User: The target is the chromosome partitioning protein ParB from an Anaerolineales bacterium, possibly just one domain of it. What chemical problem does the site pose for a nanobody?

Target: MQTFTNTTDGIKRIWDVEKLWEIAGQLPIKDVPLESISNLDEVSWFGAAPDENPTCRRVADHAKRIYEANFDHPVILSSAGWVMDGMHRVCKAYLLGWSTIKAVQFNLDPEPNEIIYSQE

Starting nanobody: QVQLQESGGGLVQAGGSLRLSCAASGSVLRMGRAGWYRQAPGKQRELLASILITGTTDYADSVKDRFTISRDNAKNTVYLQINSLKPEDTAVYYCNSLLPFGFRRVDNYWGQGTQVTVSS

The predicted pose of the binder on its target:
Amino acid sequence: MQTFTNTTDGIKRIWDVEKLWEIAGQLPIKDVPLESISNLDEVSWFGAAPDENPTCRRVADHAKRIYEANFDHPVILSSAGWVMDGMHRVCKAYLLGWSTIKAVQFNLDPEPNEIIYSQE
Amino acid sequence: QVQLQESGGGLVQAGGSLRLSCAASGSVLRMGRAGWYRQAPGKQRELLASILITGTTDYADSVKDRFTISRDNAKNTVYLQINSLKPEDTAVYYCNSLLPFGFRRVDNYWGQGTQVTVSS
């Protein structure tokens, strides 16, 4: 099961990507400038924990996914403009020198499918 | 430090038009969902219009025939064209935007407002 995860202030929020698409499939698809997608300039996929470090193998695995990505589906953006699905497609579009990518955006973000409160 | 800056207000005769602008400065962060509000003295702040990065718009019924929200994502700027102005439109006009911070944070930002005064 593919998920999108956001952890803020010790609260981990998890969305099921398949369910995101059920809602997002009704949204209009538009051309969005890559410069509007702040995730390109933010840390993604990696973190400070040992199992999140950007080792050469993990970087290579993401590079492979970028290389293999296709543009059959639009990127899903949250109301704030975060990429909820399609970050490898965004990276590929950047590498190809595109100025825009097809995206949909939520006006009101769907509720998480699961919320985990961590502090233990 | 990120600040939203409104401009384009002023004194105008009834029936006139103004174009309000809202730009984010002091950051590379791009505006997500953005909107325009107004507040007349002694009244609650009201939402007039909102716009997504994709260009999808929504309007309050009271203004949908006279006001047009737009955005230029390359300039990270949102606009409100306000036409056929009436003395009742006199208010301070505020822009508001969601701005993603860092990996996981989203804050709701307000400008300081721009005065619109419509004389009869």
């Amino acid at each position: 099961m593919q998920t999108f995860t956001n952890t803020t202030d010790g609260i981990k929020r998890i969305w099921d990507v398949e369910k995101l698409w059920e809602i997002a499939g009704q949204l209009p698809i538009k051309d969005v400038p890559l410069e509007s997608i702040s995730n390109l300039d933010e840390v993604s996929w990696f973190g400070a924990a040992p199992d999140e470090n950007p080792t050469c193998r993990r970087v290579a695995d993401h590079a492979k996914r970028i290389y293999e990505a296709n543009f059959d589906h639009p990127v899903i953006l949250s109301s704030a403009g975060w990429v909820m699905d399609g970050m490898h497609r965004v990276c590929k579009a950047y590498l190809l020198g595109w100025s825009t990518i097809k995206a949909v955006q939520f006006n009101l973000d769907p509720e998480p499918n699961e919320i985990i409160y961590s502090q233990e | 430090q990120v600040q939203l800056q409104e401009s384009g207000g002023g004194l105008v005769q009834a029936g006139g038009s103004l174009r309000l602008s809202c730009a984010a400065s002091g950051s590379v962060l791009r505006m997500g969902r953005a909107g325009w509000y107004r507040q007349a003295p002694g009244k609650q702040r009201e939402l007039l219009a909102s716009i997504l990065i994709t260009g999808t718009t929504d309007y309050a019924d009271s203004v949908k025939d006279r006001f047009t929200i737009s955005r230029d994502n390359a300039k990270n700027t949102v606009y409100l064209q306000i036409n056929s102005l009436k003395p009742e439109d006199t208010a301070v006009y505020y822009c508001n935007s969601l701005l993603p911070f860092g990996f996981r944070r989203v804050d709701n930002y307000w400008g300081q407002g721009t005065q619109v005064t419509v004389s009869s």

Advisor: The site mixes polar and nonpolar groups across strands, loops and a helical stretch. A binder has to fit that uneven surface while replacing the hydrogen bonds to water that it displaces. All structures and outcomes here are computed by a prediction model, so real binding may differ. Residues are numbered sequentially along each chain, without an antibody numbering scheme.

User: The first step makes T54I, G102R and R104M in the binder. What happens?

Advisor: The variant outperforms the start in silico and becomes the current lead. In CDR2, Thr54 rests only on target Lys30, whereas Ile54 also reaches Val32, Val104 and Gln105, with a backbone hydrogen bond to Gln105. In CDR3, Met104 gives up arginine's hydrogen bonds to target Thr7 and Thr8, packs against Phe4 and Trp82, and bonds through its backbone to Asn6. Binder Arg102 only grazes target Glu42, while binder Arg30 gains hydrogen bonds to Ser36, Ser38 and Gly81. Better nonpolar packing plausibly helps, though no edit is isolated.

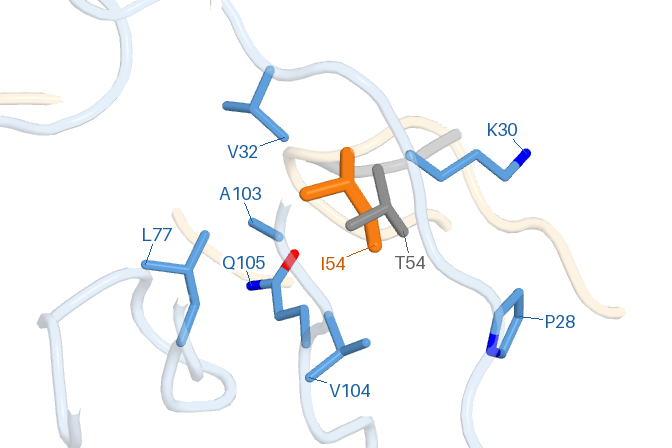
T54I near target Lys30, Val32, Val104 and Gln105, with the old side chain gray, the new one orange and target residues blue. Dashes in these pictures mark polar contacts in a single prediction; the text counts only contacts that most of the models share.

User: What about L29P, I54L, T56R and F103L?

Advisor: They are predicted to be severely damaging, with no reliable pose from which to read new contacts. Proline may distort CDR1 where Leu29 meets target Trp82, and leucine's different branching may not reproduce Ile54's fit. Binder Thr56 and Phe103 have little contact to lose.

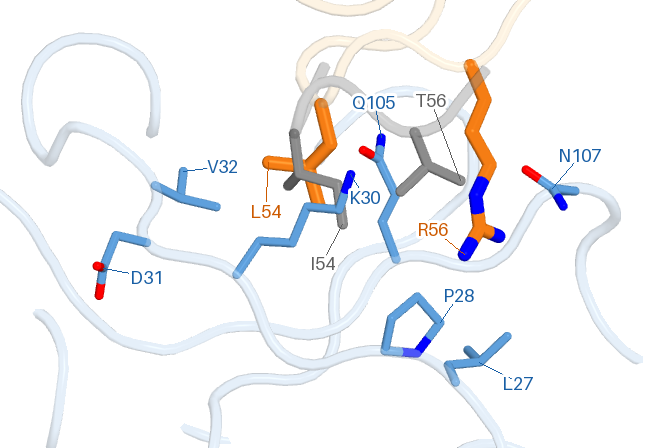
I54L and T56R near target Pro28, Lys30, Val32 and Gln105.

User: And I53A, T56N and V106F?

Advisor: The calculation strongly disfavors them and cannot place the binder with confidence. Alanine could remove Ile53's packing against target Gln105, while phenylalanine could crowd the spot where binder Val106 meets target Ala80.

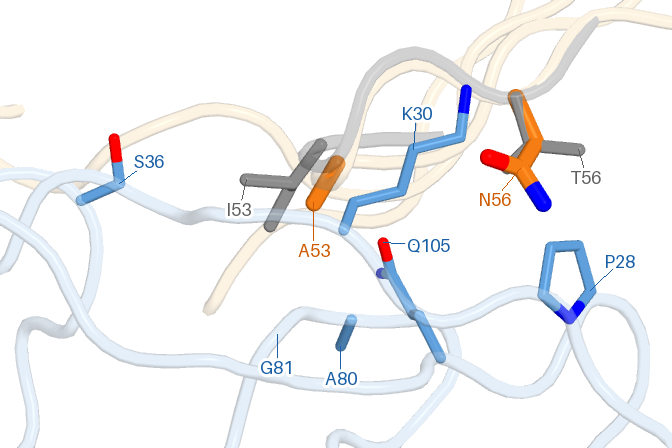
I53A and T56N, overlaid on the lead's pose, near target Lys30 and Gln105.

User: How do G32N, R33T and I53L fare?

Advisor: That variant is far inferior by the score, and its pose is uncertain. In the current lead, CDR1's Arg33 pairs backbone to backbone with target Ser79 and hydrogen-bonds to the backbone of Asn107. Threonine probably cannot span both, but the accompanying edits prevent assigning blame.

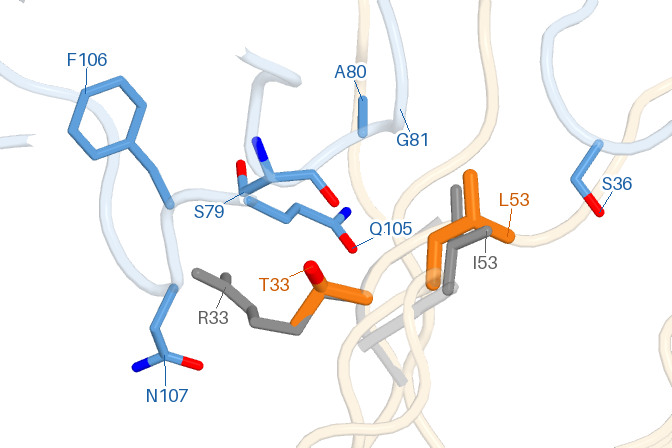
R33T and I53L, overlaid on the lead's pose, near target Ser79, Gln105 and Asn107.

User: What comes of L29K, F101L and R102G?

Advisor: The combination plainly underperforms in silico. Binder Leu29 lies against target Trp82, but Lys29 merely brushes Glu42, and binder positions 101 and 102 lose their faint contacts. Binder Arg30 also lets go of target Gly81, and Leu98 of Ala80, suggesting that the grip on this target loop loosens.

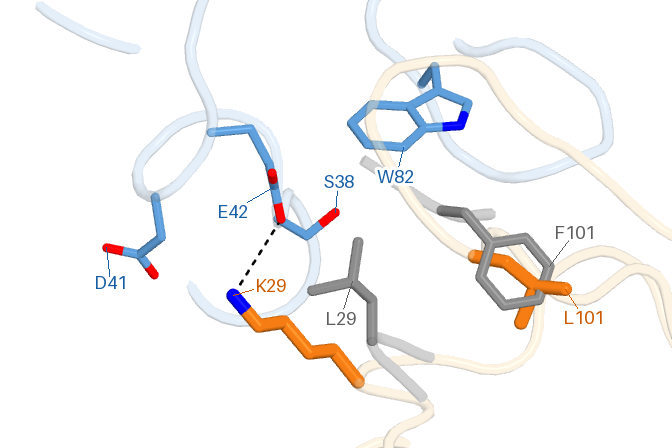
L29K and F101L near target Ser38, Glu42 and Trp82.

User: Suppose the edits are R30K, F101L, F103G and M104G.

Advisor: They are predicted to be tolerated, with essentially no change, so the current lead stays. Binder Lys30 lacks arginine's hydrogen bonds, and Gly104 loses the packing on target Phe4 and Trp82 but keeps the backbone bond to Asn6. Positions 101 and 103 remain marginal. A new salt bridge from binder Arg105 to target Asp9 may offset the losses.

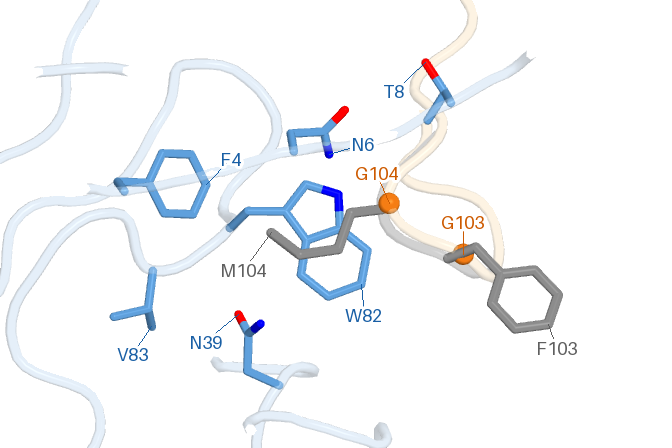
M104G and F103G near target Phe4, Asn6, Thr8 and Trp82.

User: What does L98Y do alone?

Advisor: It is heavily disfavored by the calculation, leaving no trustworthy pose. Leu98, at the base of CDR3, nestles against target Ser79 and Ala80. That spot seems to suit leucine's shape better than a rigid aromatic ring.

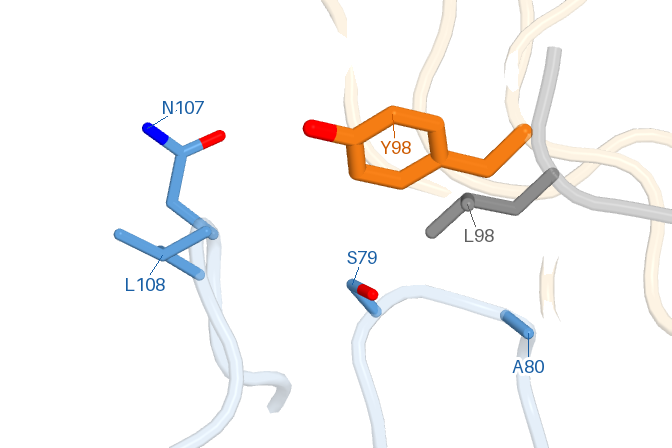
L98Y near target Ser79, Ala80 and Asn107.

User: How about L29I, I53R, R102Y and R105K?

Advisor: This set underperforms badly in silico, and the binder's placement is unresolved. Arg53 would bring a long, charged chain to where isoleucine packs against target Gln105. The edits also alter binder Leu29's contact with Trp82 and Arg105's with Thr8, so the cause is unclear.

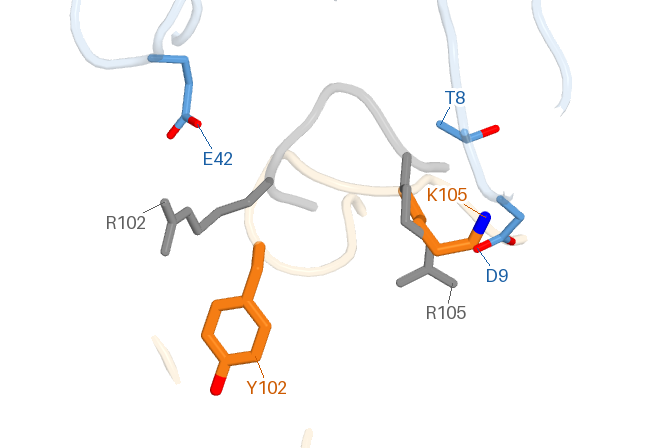
R102Y and R105K, overlaid on the lead's pose, near target Thr8, Asp9 and Glu42.

User: And L29Y, R30Y and M104V?

Advisor: By the score they are much inferior, with no dependable complex. Neighboring tyrosines may crowd CDR1 near target Ser36, Gly81 and Trp82. Lost contacts at binder positions 30 and 104 are a weaker explanation, since lysine and glycine there are tolerated in another combination.

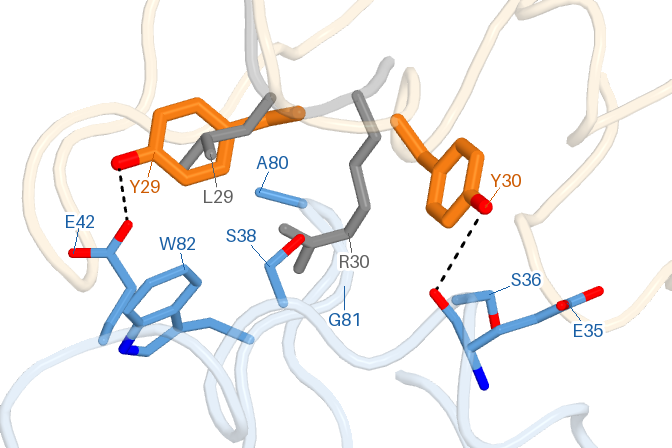
R30Y and L29Y near target Ser36, Ser38, Gly81 and Trp82.

User: What happens with just G32I?

Advisor: The edit is predicted to be highly damaging, and the pose becomes unreliable. Binder Gly32 hardly touches target Ser79 and Ala80, but it adjoins Arg33's backbone pairing. Glycine may supply clearance or a backbone shape that isoleucine cannot.

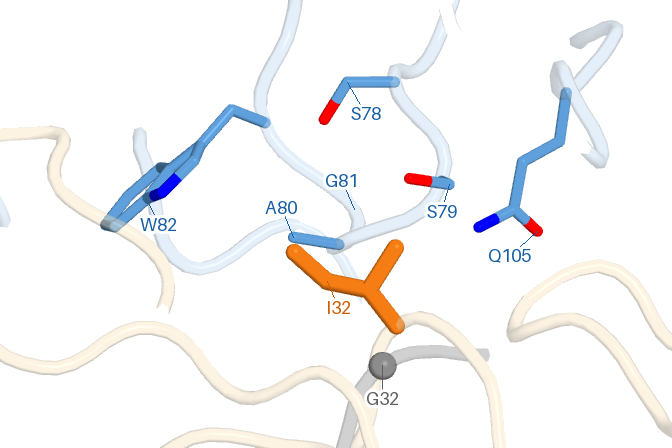
G32I, overlaid on the lead's pose, near target Ser79, Ala80 and Gly81.

User: What of T56Y, L98F and R105K?

Advisor: The calculation disfavors them by a wide margin and finds no convincing pose. Phe98 again puts a ring against target Ser79 and Ala80, this time without a hydroxyl. That fits a shape problem, although the other edits may contribute.

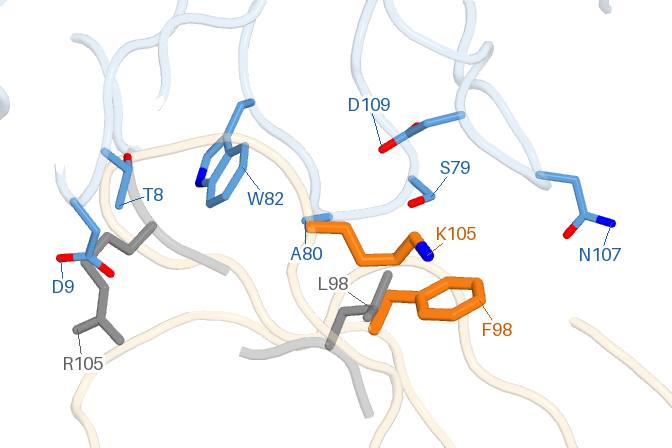
L98F and R105K near target Thr8, Asp9, Ser79 and Ala80.

User: How do L52R, T56V and L98I compare?

Advisor: They fall far behind the current lead in silico, with the docking left uncertain. Arg52 adds charge where leucine lies across target Gln105 and Asn107. Ile98 keeps leucine's size but branches nearer the backbone, which may fit poorly against target Ser79 and Ala80.

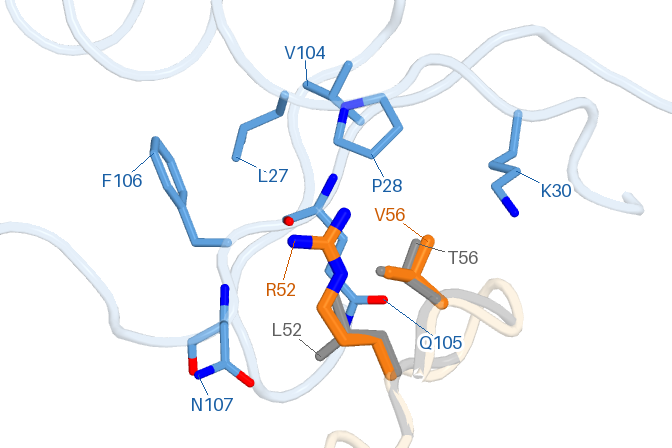
L52R and T56V, overlaid on the lead's pose, near target Lys30, Gln105 and Asn107.

User: And L29M, G32Q, R33S and T56A?

Advisor: The result is greatly inferior by the score and lacks a credible pose. Gln32 fills space that glycine leaves open beside target Ser79, and Ser33 is probably too short to reach Asn107 as arginine does. Either could unsettle CDR1.

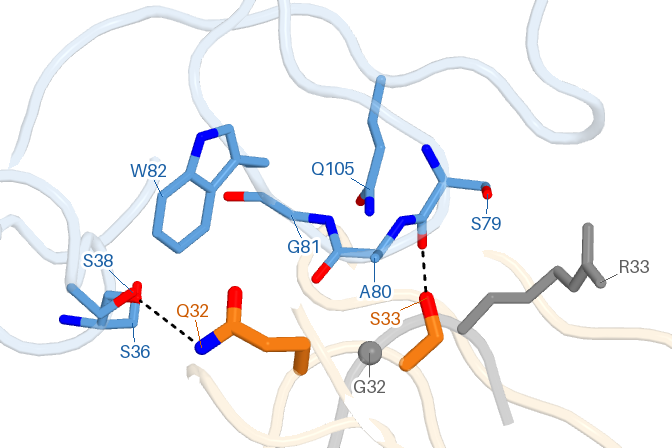
R33S and G32Q near target Ser79, Ala80 and Gly81.

User: What follows from L29K, G32S, S50F and L98V?

Advisor: Severe damage is predicted, and no pose is well supported. Ser32 and Val98 both change the binder's surface facing target Ser79 and Ala80, while Phe50 adds bulk where serine only skims Asn107. Their effects cannot be separated.

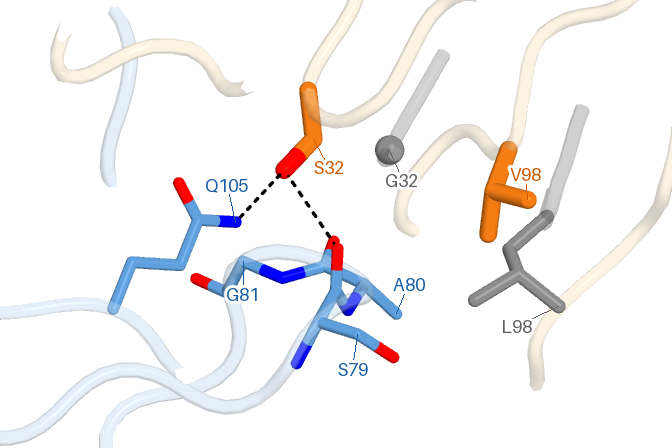
G32S and L98V near target Ser79 and Ala80.

User: What about R30Y, G55V, F101I and M104W?

Advisor: The set is strongly disfavored by the calculation, with no settled placement. Trp104 may be too large where methionine meets target Phe4 and Trp82, and Tyr30 cannot copy arginine's hydrogen bonding. Binder Gly55 has no lasting target contact, so any effect there might come through loop shape.

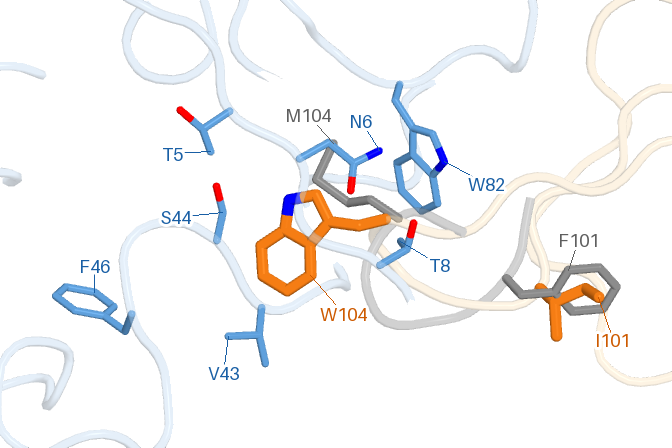
M104W and F101I, overlaid on the lead's pose, near target Asn6, Thr8 and Trp82.

User: How does L52D do by itself?

Advisor: It underperforms drastically in silico, leaving the pose in doubt. Although target Gln105 and Asn107 are polar, binder Leu52 meets them by packing. Aspartate likely covers less of that surface and is costly to pull out of water.

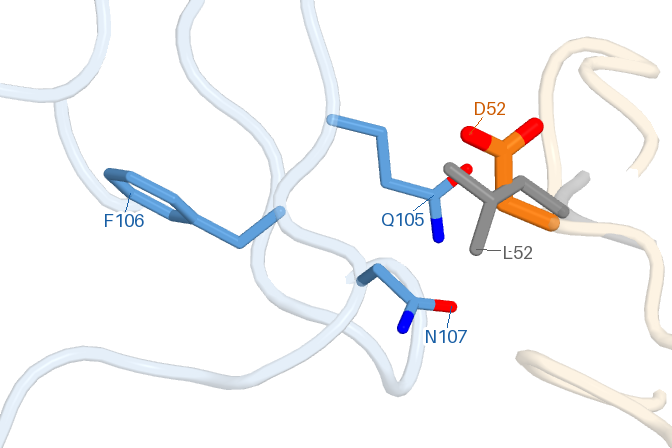
L52D, overlaid on the lead's pose, near target Gln105, Phe106 and Asn107.

User: And L29N, L52Y and V106T?

Advisor: This variant is also far inferior by the score, without a reliable pose. Tyr52 may be too bulky against target Gln105 and Asn107, and Thr106 puts a hydroxyl where valine meets Ala80. Asn29's share cannot be read from this combination.

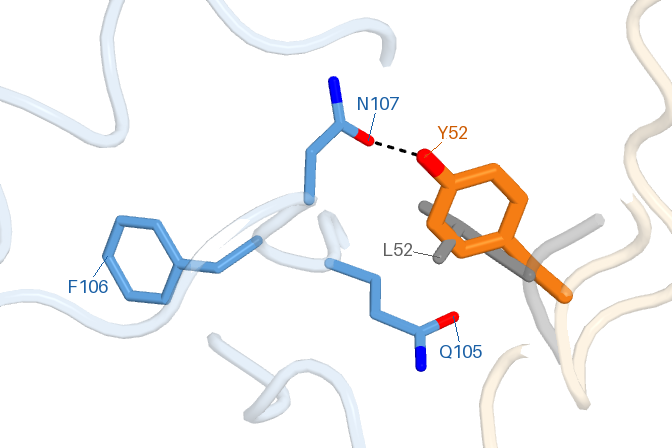
L52Y near target Gln105, Phe106 and Asn107.

User: What do L29N, I53L, F101G and R102G give?

Advisor: Together they are predicted to be advantageous, and the variant becomes the current lead. Binder Asn29 leaves target Trp82 to rest on Ser38 and hydrogen-bond to Glu42. Leu53 keeps the backbone bond to target Gln105 and shifts its packing to Ser36, while Gly101 and Gly102 make only glancing contact. Binder Arg30 loses its hydrogen bonds, but Arg105 gains a salt bridge to target Asp9 and a backbone bond to Trp82, perhaps because glycines let CDR3 resettle. L29N and I53L each appear in an earlier poor variant, so their context matters.

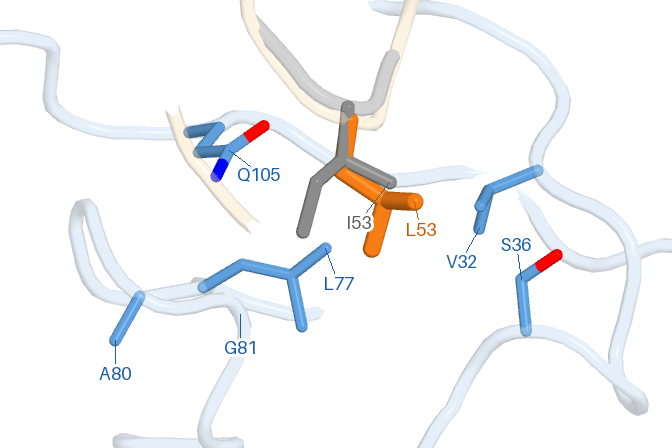
I53L near target Val32, Ser36 and Gln105.

User: What happens with G102R on that background?

Advisor: The calculation favors it, and it is carried forward. The contacts do not explain why: binder Arg102, like glycine, scarcely touches target Glu42, and Asn29 loses its hydrogen bond to that residue. Longer-range charge attraction or a change in loop flexibility is possible.

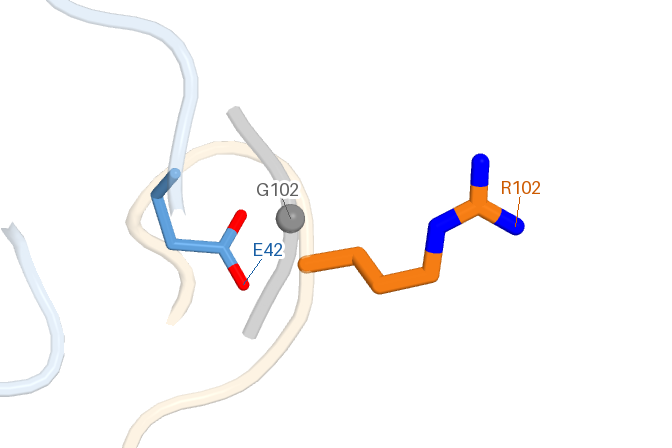
G102R near target Glu42.

User: Which design is best overall?

Advisor: This last one, which is far superior to the start by the score and has a confidently predicted interface. It carries L29N, I53L, T54I, F101G, G102R and R104M.

Final nanobody: QVQLQESGGGLVQAGGSLRLSCAASGSVNRMGRAGWYRQAPGKQRELLASILLIGTTDYADSVKDRFTISRDNAKNTVYLQINSLKPEDTAVYYCNSLLPGRFMRVDNYWGQGTQVTVSS

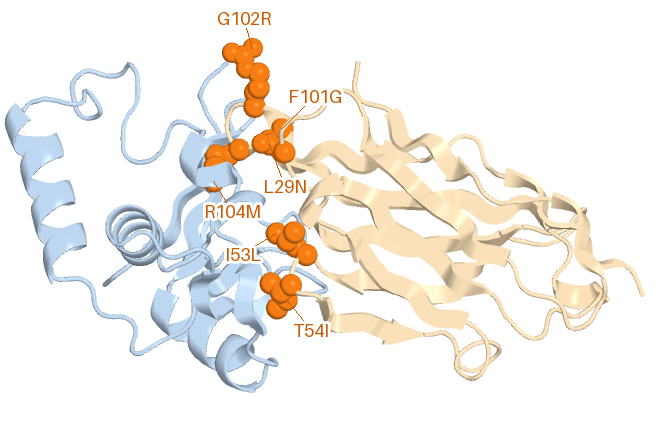
The whole final complex, with the target pale blue, the binder pale orange and side chains that differ from the start as orange spheres.

User: So what does this target want from a binder?

Advisor: The predictions favor nonpolar packing anchored by backbone hydrogen bonds. Along the target strand bearing Gln105, they favor binder Leu52, leucine or isoleucine at 53, and Ile54, which also reaches target Lys30 and Val32. At target Ser79 and Ala80, they favor binder Gly32, Leu98 and Val106, with Arg33 pairing to Ser79 and reaching Asn107.

Around target Trp82, the best design uses binder Pro100 and Met104, with Arg105 bridging to target Asp9, though Met104's side chain appears replaceable in some contexts. Arginine is preferred at binder position 102, while 101 needs no large side chain.

The clearest things to avoid, each disfavored as a lone edit, are isoleucine's bulk at binder position 32, aspartate's charge at 52 and tyrosine's ring at 98. Other replacements at those positions, and shorter residues at 33, also fare poorly in the predictions, though only ever in combination with other edits.